The target is the DUF2922 domain-containing protein from Facklamia hominis.

Target sequence: METKKVFELKFLDPTGKERKITLSRPAEGLDAQTAKAAMDAIVQADIFQSAEGVDLYAQAVSARYVVRSVEEVYDAQADPVSA

Starting binder: MEEIMKALEKELKKLSGKNRKKFKAIVKTFYEAFMKQASSPEEAEALEATVKELAEQLADILVENQ

A model of the two together, with the target as the first chain:
């Protein structure tokens, strides 16, 4: 079984479209204070704009660990008979 | 902090001087905020790596949209 934990920072642009930053190798136990500080810095920055000048990260929504678990039922590549 | 800036050197060179300065200030804000959580050398290393990944992704976004 493989488990991958990522840390997702979700924002909205000015039209309400979701924009996410996903950290693939996050430290464990990132707390709300730390996440808020990072997200606030991104939202308040005036340099993250699209080519049209639209603010990419207008509003912070959430920061969360996202865990994906995979339970393998069959793996043809690992099957000694097929190898 | 210096390891993070060194790792970002290639991306930083692609940014305008104005954006580069502002971006460096933002990365410093990340570093200071994340490192406050560190209670052990192992945690500090993991937090620094997390700041690096966050900064790398944001640098790519800046380069793409600059």
């Amino acid at each position: 079984m493989e488990t991958k934990k990522v840390f997702e920072l979700k924002f909205l642009d000015p039209t309400g479209k979701e924009r996410k930053i996903t950290l693939s190798r996050p430290a464990e136990g990132l707390d709300a204070q730390t996440a808020k500080a990072a997200m606030d810095a991104i939202v308040q920055a005036d340099i993250f704009q699209s080519a049209e000048g639209v603010d990419l990260y207008a509003q912070a929504v959430s920061a969360r660990y996202v865990v994906r678990s995979v339970e393998e039922v069959y793996d043809a590549q690992a099957d000694p008979v097929s190898a | 902090m210096e390891e993070i800036m060194k790792a970002l050197e290639k991306e930083l060179k692609k940014l305008s001087g104005k954006n580069r300065k502002k971006f460096k200030a933002i990365v410093k804000t990340f570093y200071e905020a994340f490192m406050k959580q560190a209670s052990s050398p192992e945690e500090a290393e993991a937090l620094e790596a997390t700041v690096k990944e966050l900064a790398e992704q944001l640098a790519d976004i800046l380069v793409e949209n600059q």

All structures and effects here were computed, by comparing predicted interfaces, and none was measured.

The first mutant combined F23→Y, A33→P, A46→V and L47→K, and was a poorer predicted binder than the start. F23 had rested against target I47 and F48, whereas tyrosine only grazed I47. V46 and K47 kept contact with target A27, and K47 added a hydrogen bond to the target's E28 backbone, but binder K22 lost its salt bridge to target D46. Proline, which lacks a backbone NH, may also have strained helix 2.

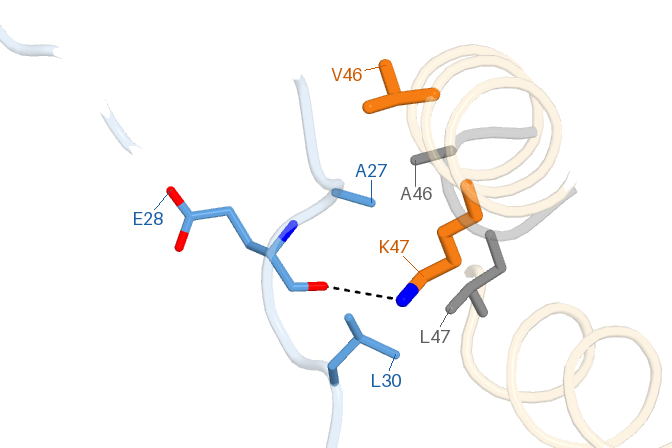
L47→K and A46→V beside target A27, E28 and L30, with old side chains in gray, new ones in orange and target residues in blue. These views use one predicted model apiece and draw its polar contacts as dashes; the text counts only contacts that most of the models share.

With A33→E, L47→V, T50→A and I61→A, predicted affinity was lower than at the start. A50 touched target L23 but had no hydroxyl to keep threonine's hydrogen bond to the target's A27 backbone. The smaller V47 and A61 hardly reached target A27 and Y57, respectively, and the salt bridge from binder K22 disappeared again. Several modest losses may have added up.

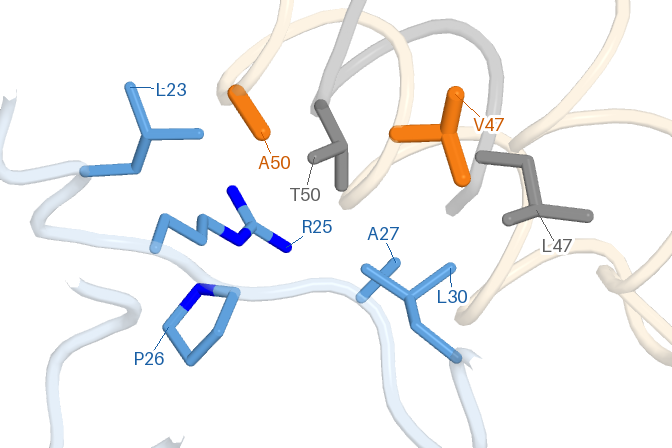
T50→A and L47→V near target L23, P26 and A27.

F30→L, E43→R and I61→V left predicted affinity about the same. Leucine kept the contact with target A38 but not I42, and valine only brushed target Y57. R43 formed hydrogen bonds to the backbone of target E28 and G29, where glutamate had made no steady contact. Either these changes offset each other or each mattered little.

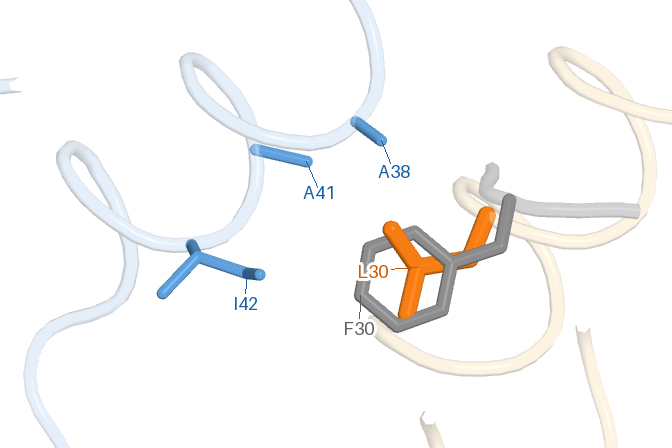
F30→L facing target A38, A41 and I42.

K10→R, F30→L and Q57→R also made no clear difference to predicted affinity. Position 10 stayed off the interface, and L30 again reached only target A38. R57 exchanged glutamine's hydrogen bond to the target's T22 backbone for contact with target I21, which binder L58 no longer touched. Leucine thus appeared tolerable at position 30 in two different combinations.

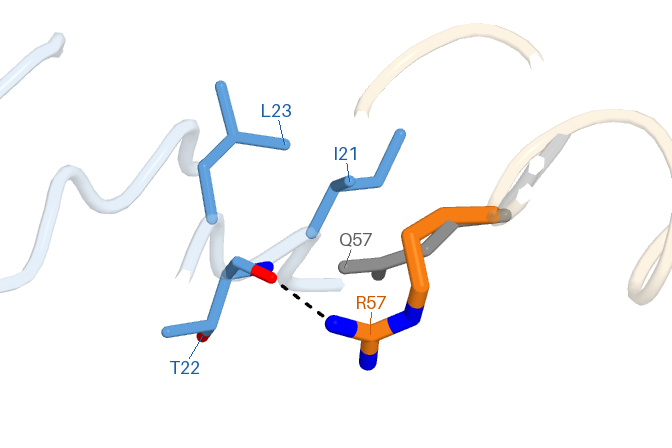
Q57→R alongside target I21, T22 and L23.

The mutant carrying N19→L, K22→R, A33→I and E43→R was a better predicted binder. L19 settled against target I47, and I33 against target T34 and A37, surfaces that asparagine and alanine had only skimmed. R22 gave up the salt bridge to target D46 for a hydrogen bond to the target's A45 backbone, while R43 bonded to the backbone of target E28 and G29. Extra nonpolar coverage at both ends of the helix 2 contact plausibly helped, although no substitution was tested alone. All four were carried forward as the working design.

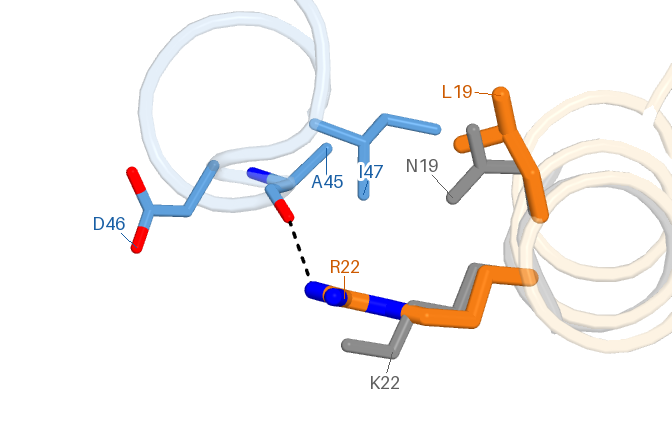
K22→R and N19→L around target A45, D46 and I47.

Predicted affinity held roughly steady with F23→H, Q37→S, R43→H and I61→L. H23 lost most of phenylalanine's contact with target I47 and F48, and S37 lost glutamine's hydrogen bonds to target G29, D31 and T34. H43 kept a bond to the target's E28 backbone. Meanwhile, L61 spread across target F48, L56 and Y57, where isoleucine had engaged only Y57. That may have compensated, but it seemed that neither F23 nor Q37 was indispensable.

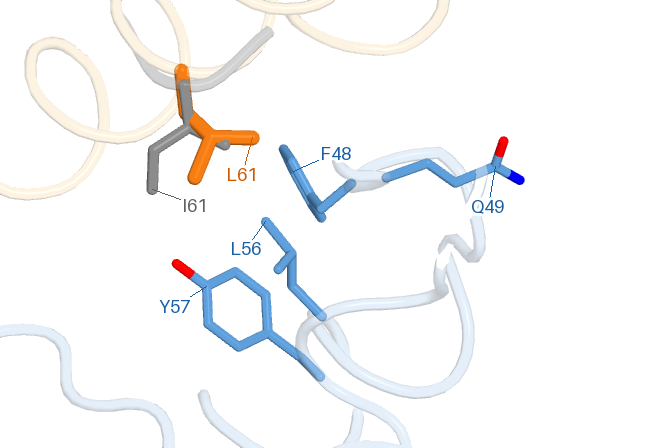
I61→L among target F48, Q49, L56 and Y57.

E2→R, K18→R and E32→R were together predicted to stabilize the complex. None of these positions made a steady target contact before or after, so the contacts did not explain the gain. Replacing two glutamates with arginine made the binder more positive, which might suit a target with a net negative charge, but that remained a guess. The working design took on all three.

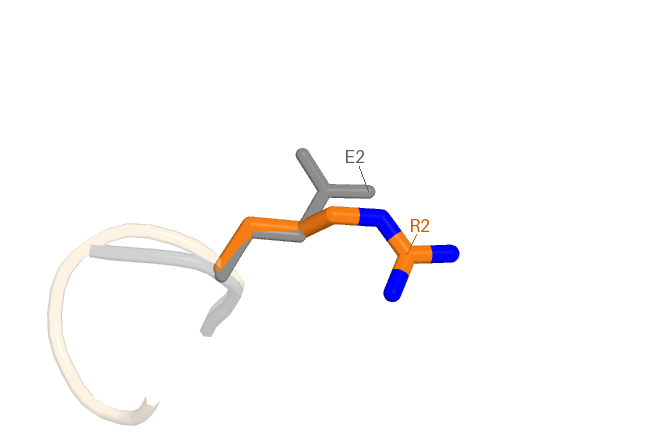
E2→R, with no target residue close enough to be drawn.

L12→M, L19→N, E42→G and I61→V gave a poorer predicted binder than the working design. Asparagine at 19 lost the contact with target I47, and nearby, binder R22 and F23 lost their holds on target A45, I47 and F48. Positions 12 and 42 did not touch the target, though glycine can loosen a helix. Since V61 had been tolerated earlier, the weakened start of helix 2 looked the likelier cause.

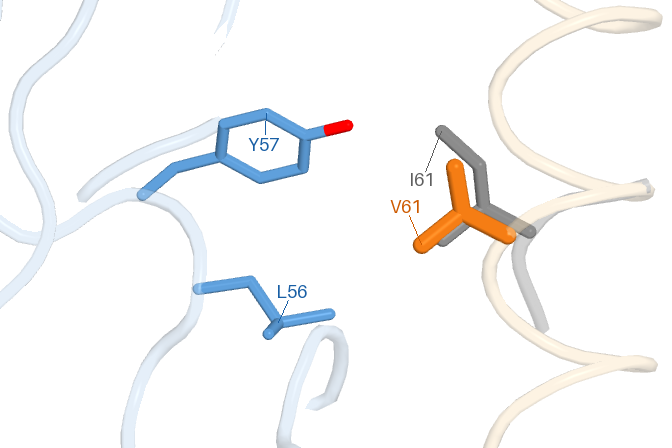
I61→V next to target L56 and Y57.

Predicted affinity fell sharply with L19→K, F30→I and F34→W. Locally, little looked amiss: K19 still lay against target I47, I30 met target A38 and A41, and W34 kept phenylalanine's contacts with target L30, T34 and A38 while adding a hydrogen bond. However, binder F23 and I26 both lost target F48. A larger ring at 34 and a β-branched residue at 30 may have changed how helix 2 sat.

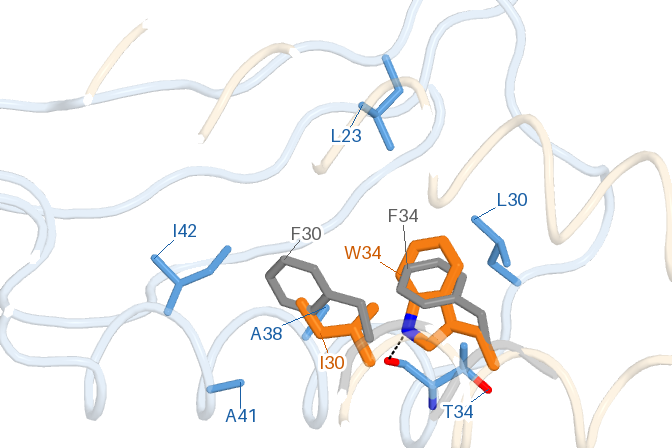
F34→W and F30→I against target L30, T34, A38, A41 and I42.

K14→R, A49→D, E56→Q and I61→V produced a predicted binder on a par with the working design. The first three positions had no steady target contact in either form. V61 again made only glancing contact with target L56 and Y57, suggesting that isoleucine's fuller contact with Y57 contributed little.

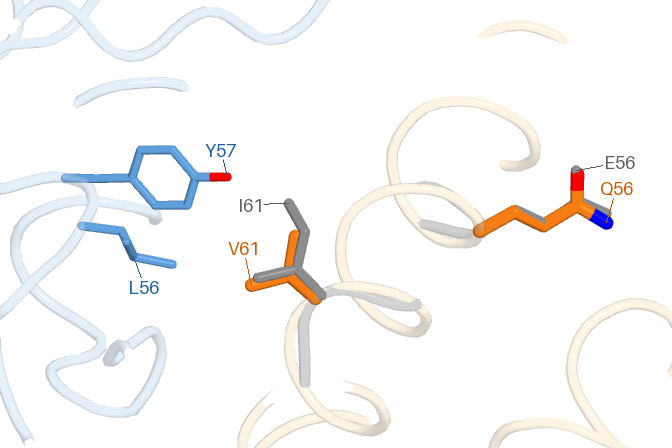
I61→V and E56→Q, shown with target L56 and Y57.

T29→K, F30→H and E53→K were predicted to destabilize the complex severely. The binder could not be placed reliably, so only the old contacts offered clues. T29 had been marginal, but F30 had covered the nonpolar target residues A38 and I42, an unpromising setting for histidine. E53 had hydrogen-bonded to target S24 and to the backbone at S24 and R25, and lysine cannot accept hydrogen bonds as a carboxylate does. Either change could have been responsible.

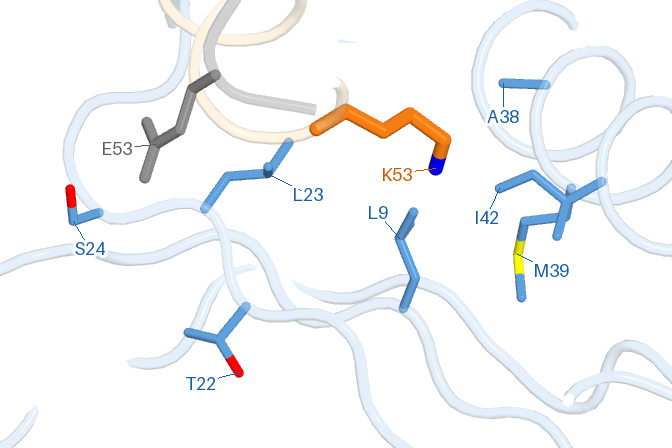
E53→K laid onto the working design's pose, near target T22, L23 and S24.

The combination of L19→N, I33→A and Q37→A was a much poorer predicted binder. The first two undid the added coverage of target I47, T34 and A37, while A37 on the binder could make none of glutamine's hydrogen bonds to target G29, D31 and T34. Serine had been tolerated at 37 with L19 and I33 present, so the damage probably reflected several supports going at once.

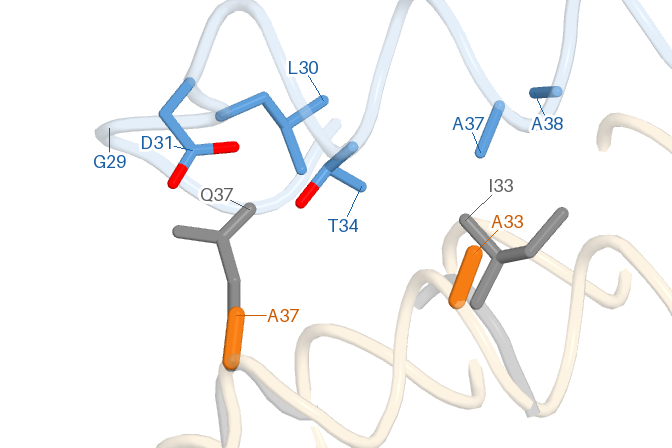
Q37→A and I33→A opposite target G29, D31, T34 and A37.

L19→N, F34→E and L54→F lowered predicted affinity steeply. N19 still touched target I47 this time, but E34 retained only target T34, losing L30 and A38 and bringing a charge to a largely nonpolar patch. F54 left leucine's partners, target I21 and L23, and reached toward target L9, A38 and I42. Binder F23 also lost its target contacts, perhaps because the bulkier ring at 54 disturbed the fit of the helices.

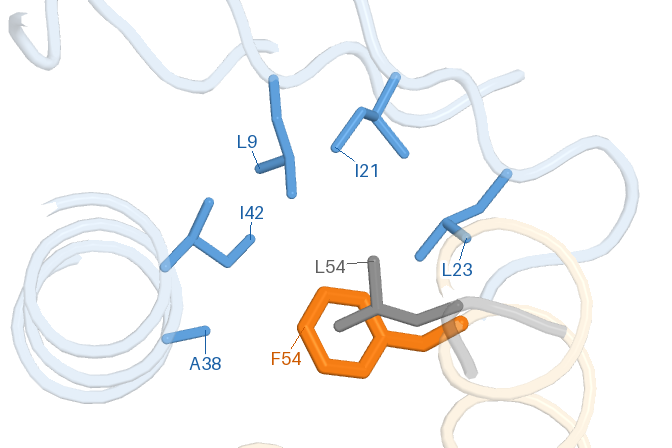
L54→F amid target L9, I21, L23, A38 and I42.

With F30→I, F34→Y and L62→R, the mutant was a far weaker predicted binder, and its pose shifted. Y34 abandoned target L30, T34 and A38 for target L23, S24 and R25, while I30 lost target A38 and I42. R62 made no steady contact where leucine had covered target I47 and F48. Three hydrophobic anchors had changed together, and the new hydrogen bond from Y34 to the target's S24 backbone apparently could not make up for them.

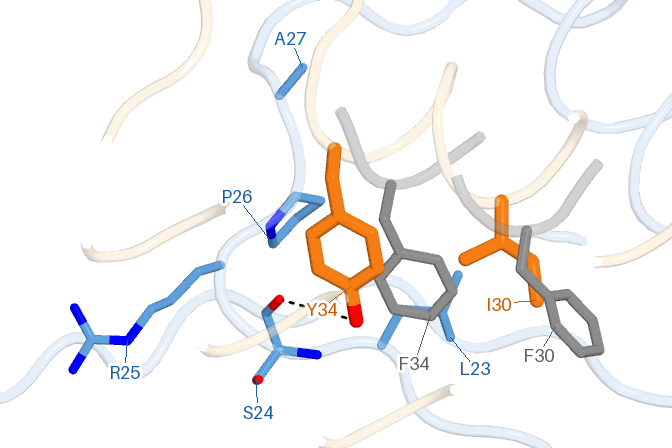
F34→Y and F30→I near target L23, S24 and R25, with the old binder laid onto the new pose.

I33→T, Q37→H, L47→V and L54→T brought a large drop in predicted affinity. T33 kept target A37 but lost T34. H37 bonded to target T34 but not to the G29 and D31 backbone, and V47 scarcely reached target A27. The small, polar T54 lost target I21 and nearly lost L23. Taken with the phenylalanine result, this hinted that position 54 suits a medium-sized aliphatic residue, though neither mutant isolated it.

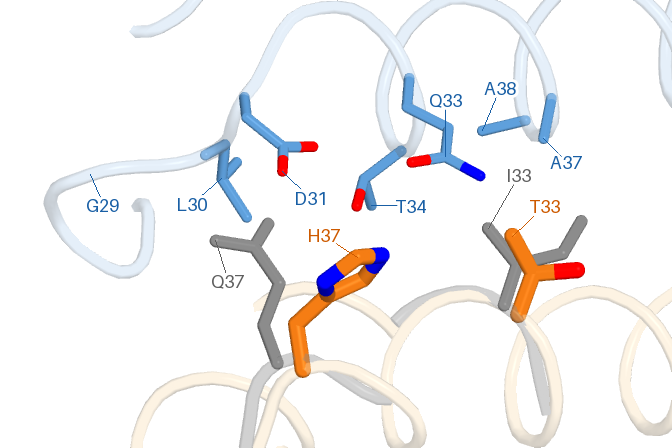
Q37→H and I33→T beside target G29, D31, T34 and A37.

E53→F, Q57→G and L62→E were predicted to destabilize the complex greatly, and no trustworthy binding arrangement emerged. Phenylalanine could not reproduce E53's hydrogen bonds to target S24 and R25. Glycine removed the side chain that had bonded to the target's T22 backbone and may have weakened helix 3, while E62 put a charge where leucine had met target I47 and F48. Their separate effects could not be told apart.

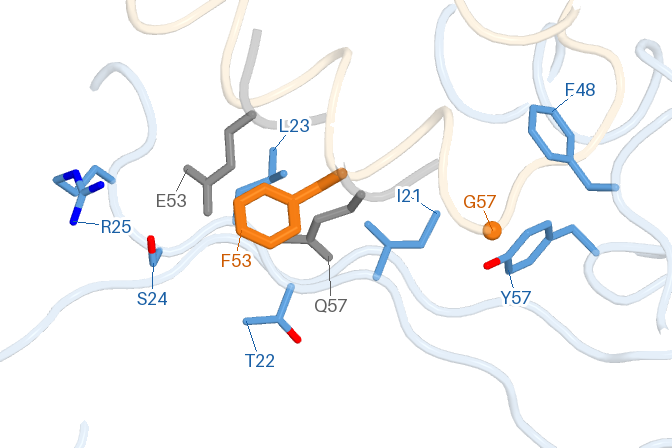
E53→F and Q57→G laid onto the working design's pose, along target I21 to R25.

The best design overall carried E2→R, K18→R, N19→L, K22→R, E32→R, A33→I and E43→R. It was a far better predicted binder than the start, with a confidently modelled interface.

Final binder: MREIMKALEKELKKLSGRLRKRFKAIVKTFYRIFMKQASSPERAEALEATVKELAEQLADILVENQ

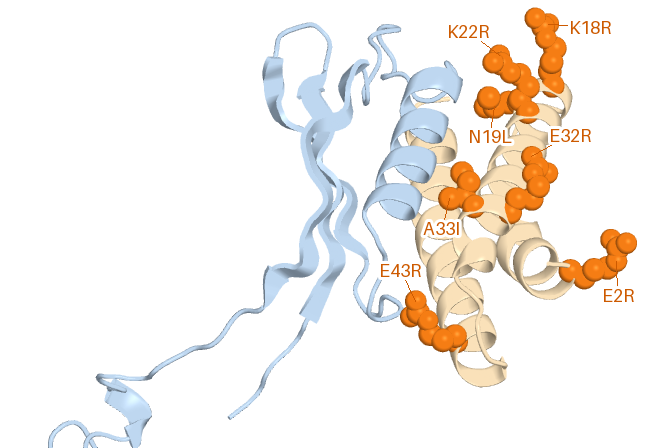
The final complex, with the target in pale blue, the binder in pale orange and the side chains that differ from the start as orange spheres.

For this target, the predictions favor a hydrophobic face on helices 2 and 3, although every lesson came from combined substitutions. Binder L19, I26 and L62, helped by F23, cover the target's I47 and F48 patch. Phenylalanine or leucine at 30, isoleucine at 33 and phenylalanine at 34 suit the target helix around T34 to I42, and leucines at 54 and 58 meet the strand at target I21.

Around that face, the favored side chains hydrogen-bond to the target's backbone: E53 to target S24 and R25, T50 to A27, R43 to E28, R22 to A45, and Q37 to G29 and D31. Positions 23, 37, 43, 57 and 61 showed some latitude, and arginines away from the interface, at 2, 18 and 32, were favored as a group.

The changes to avoid are those found only in poorer predicted binders: asparagine or lysine in place of L19, isoleucine or histidine at 30, a charge at 62, and the replacements tried for F34, L47, E53 and L54. Gaining a hydrogen bond did not rescue mutants that lost their modelled hydrophobic fit.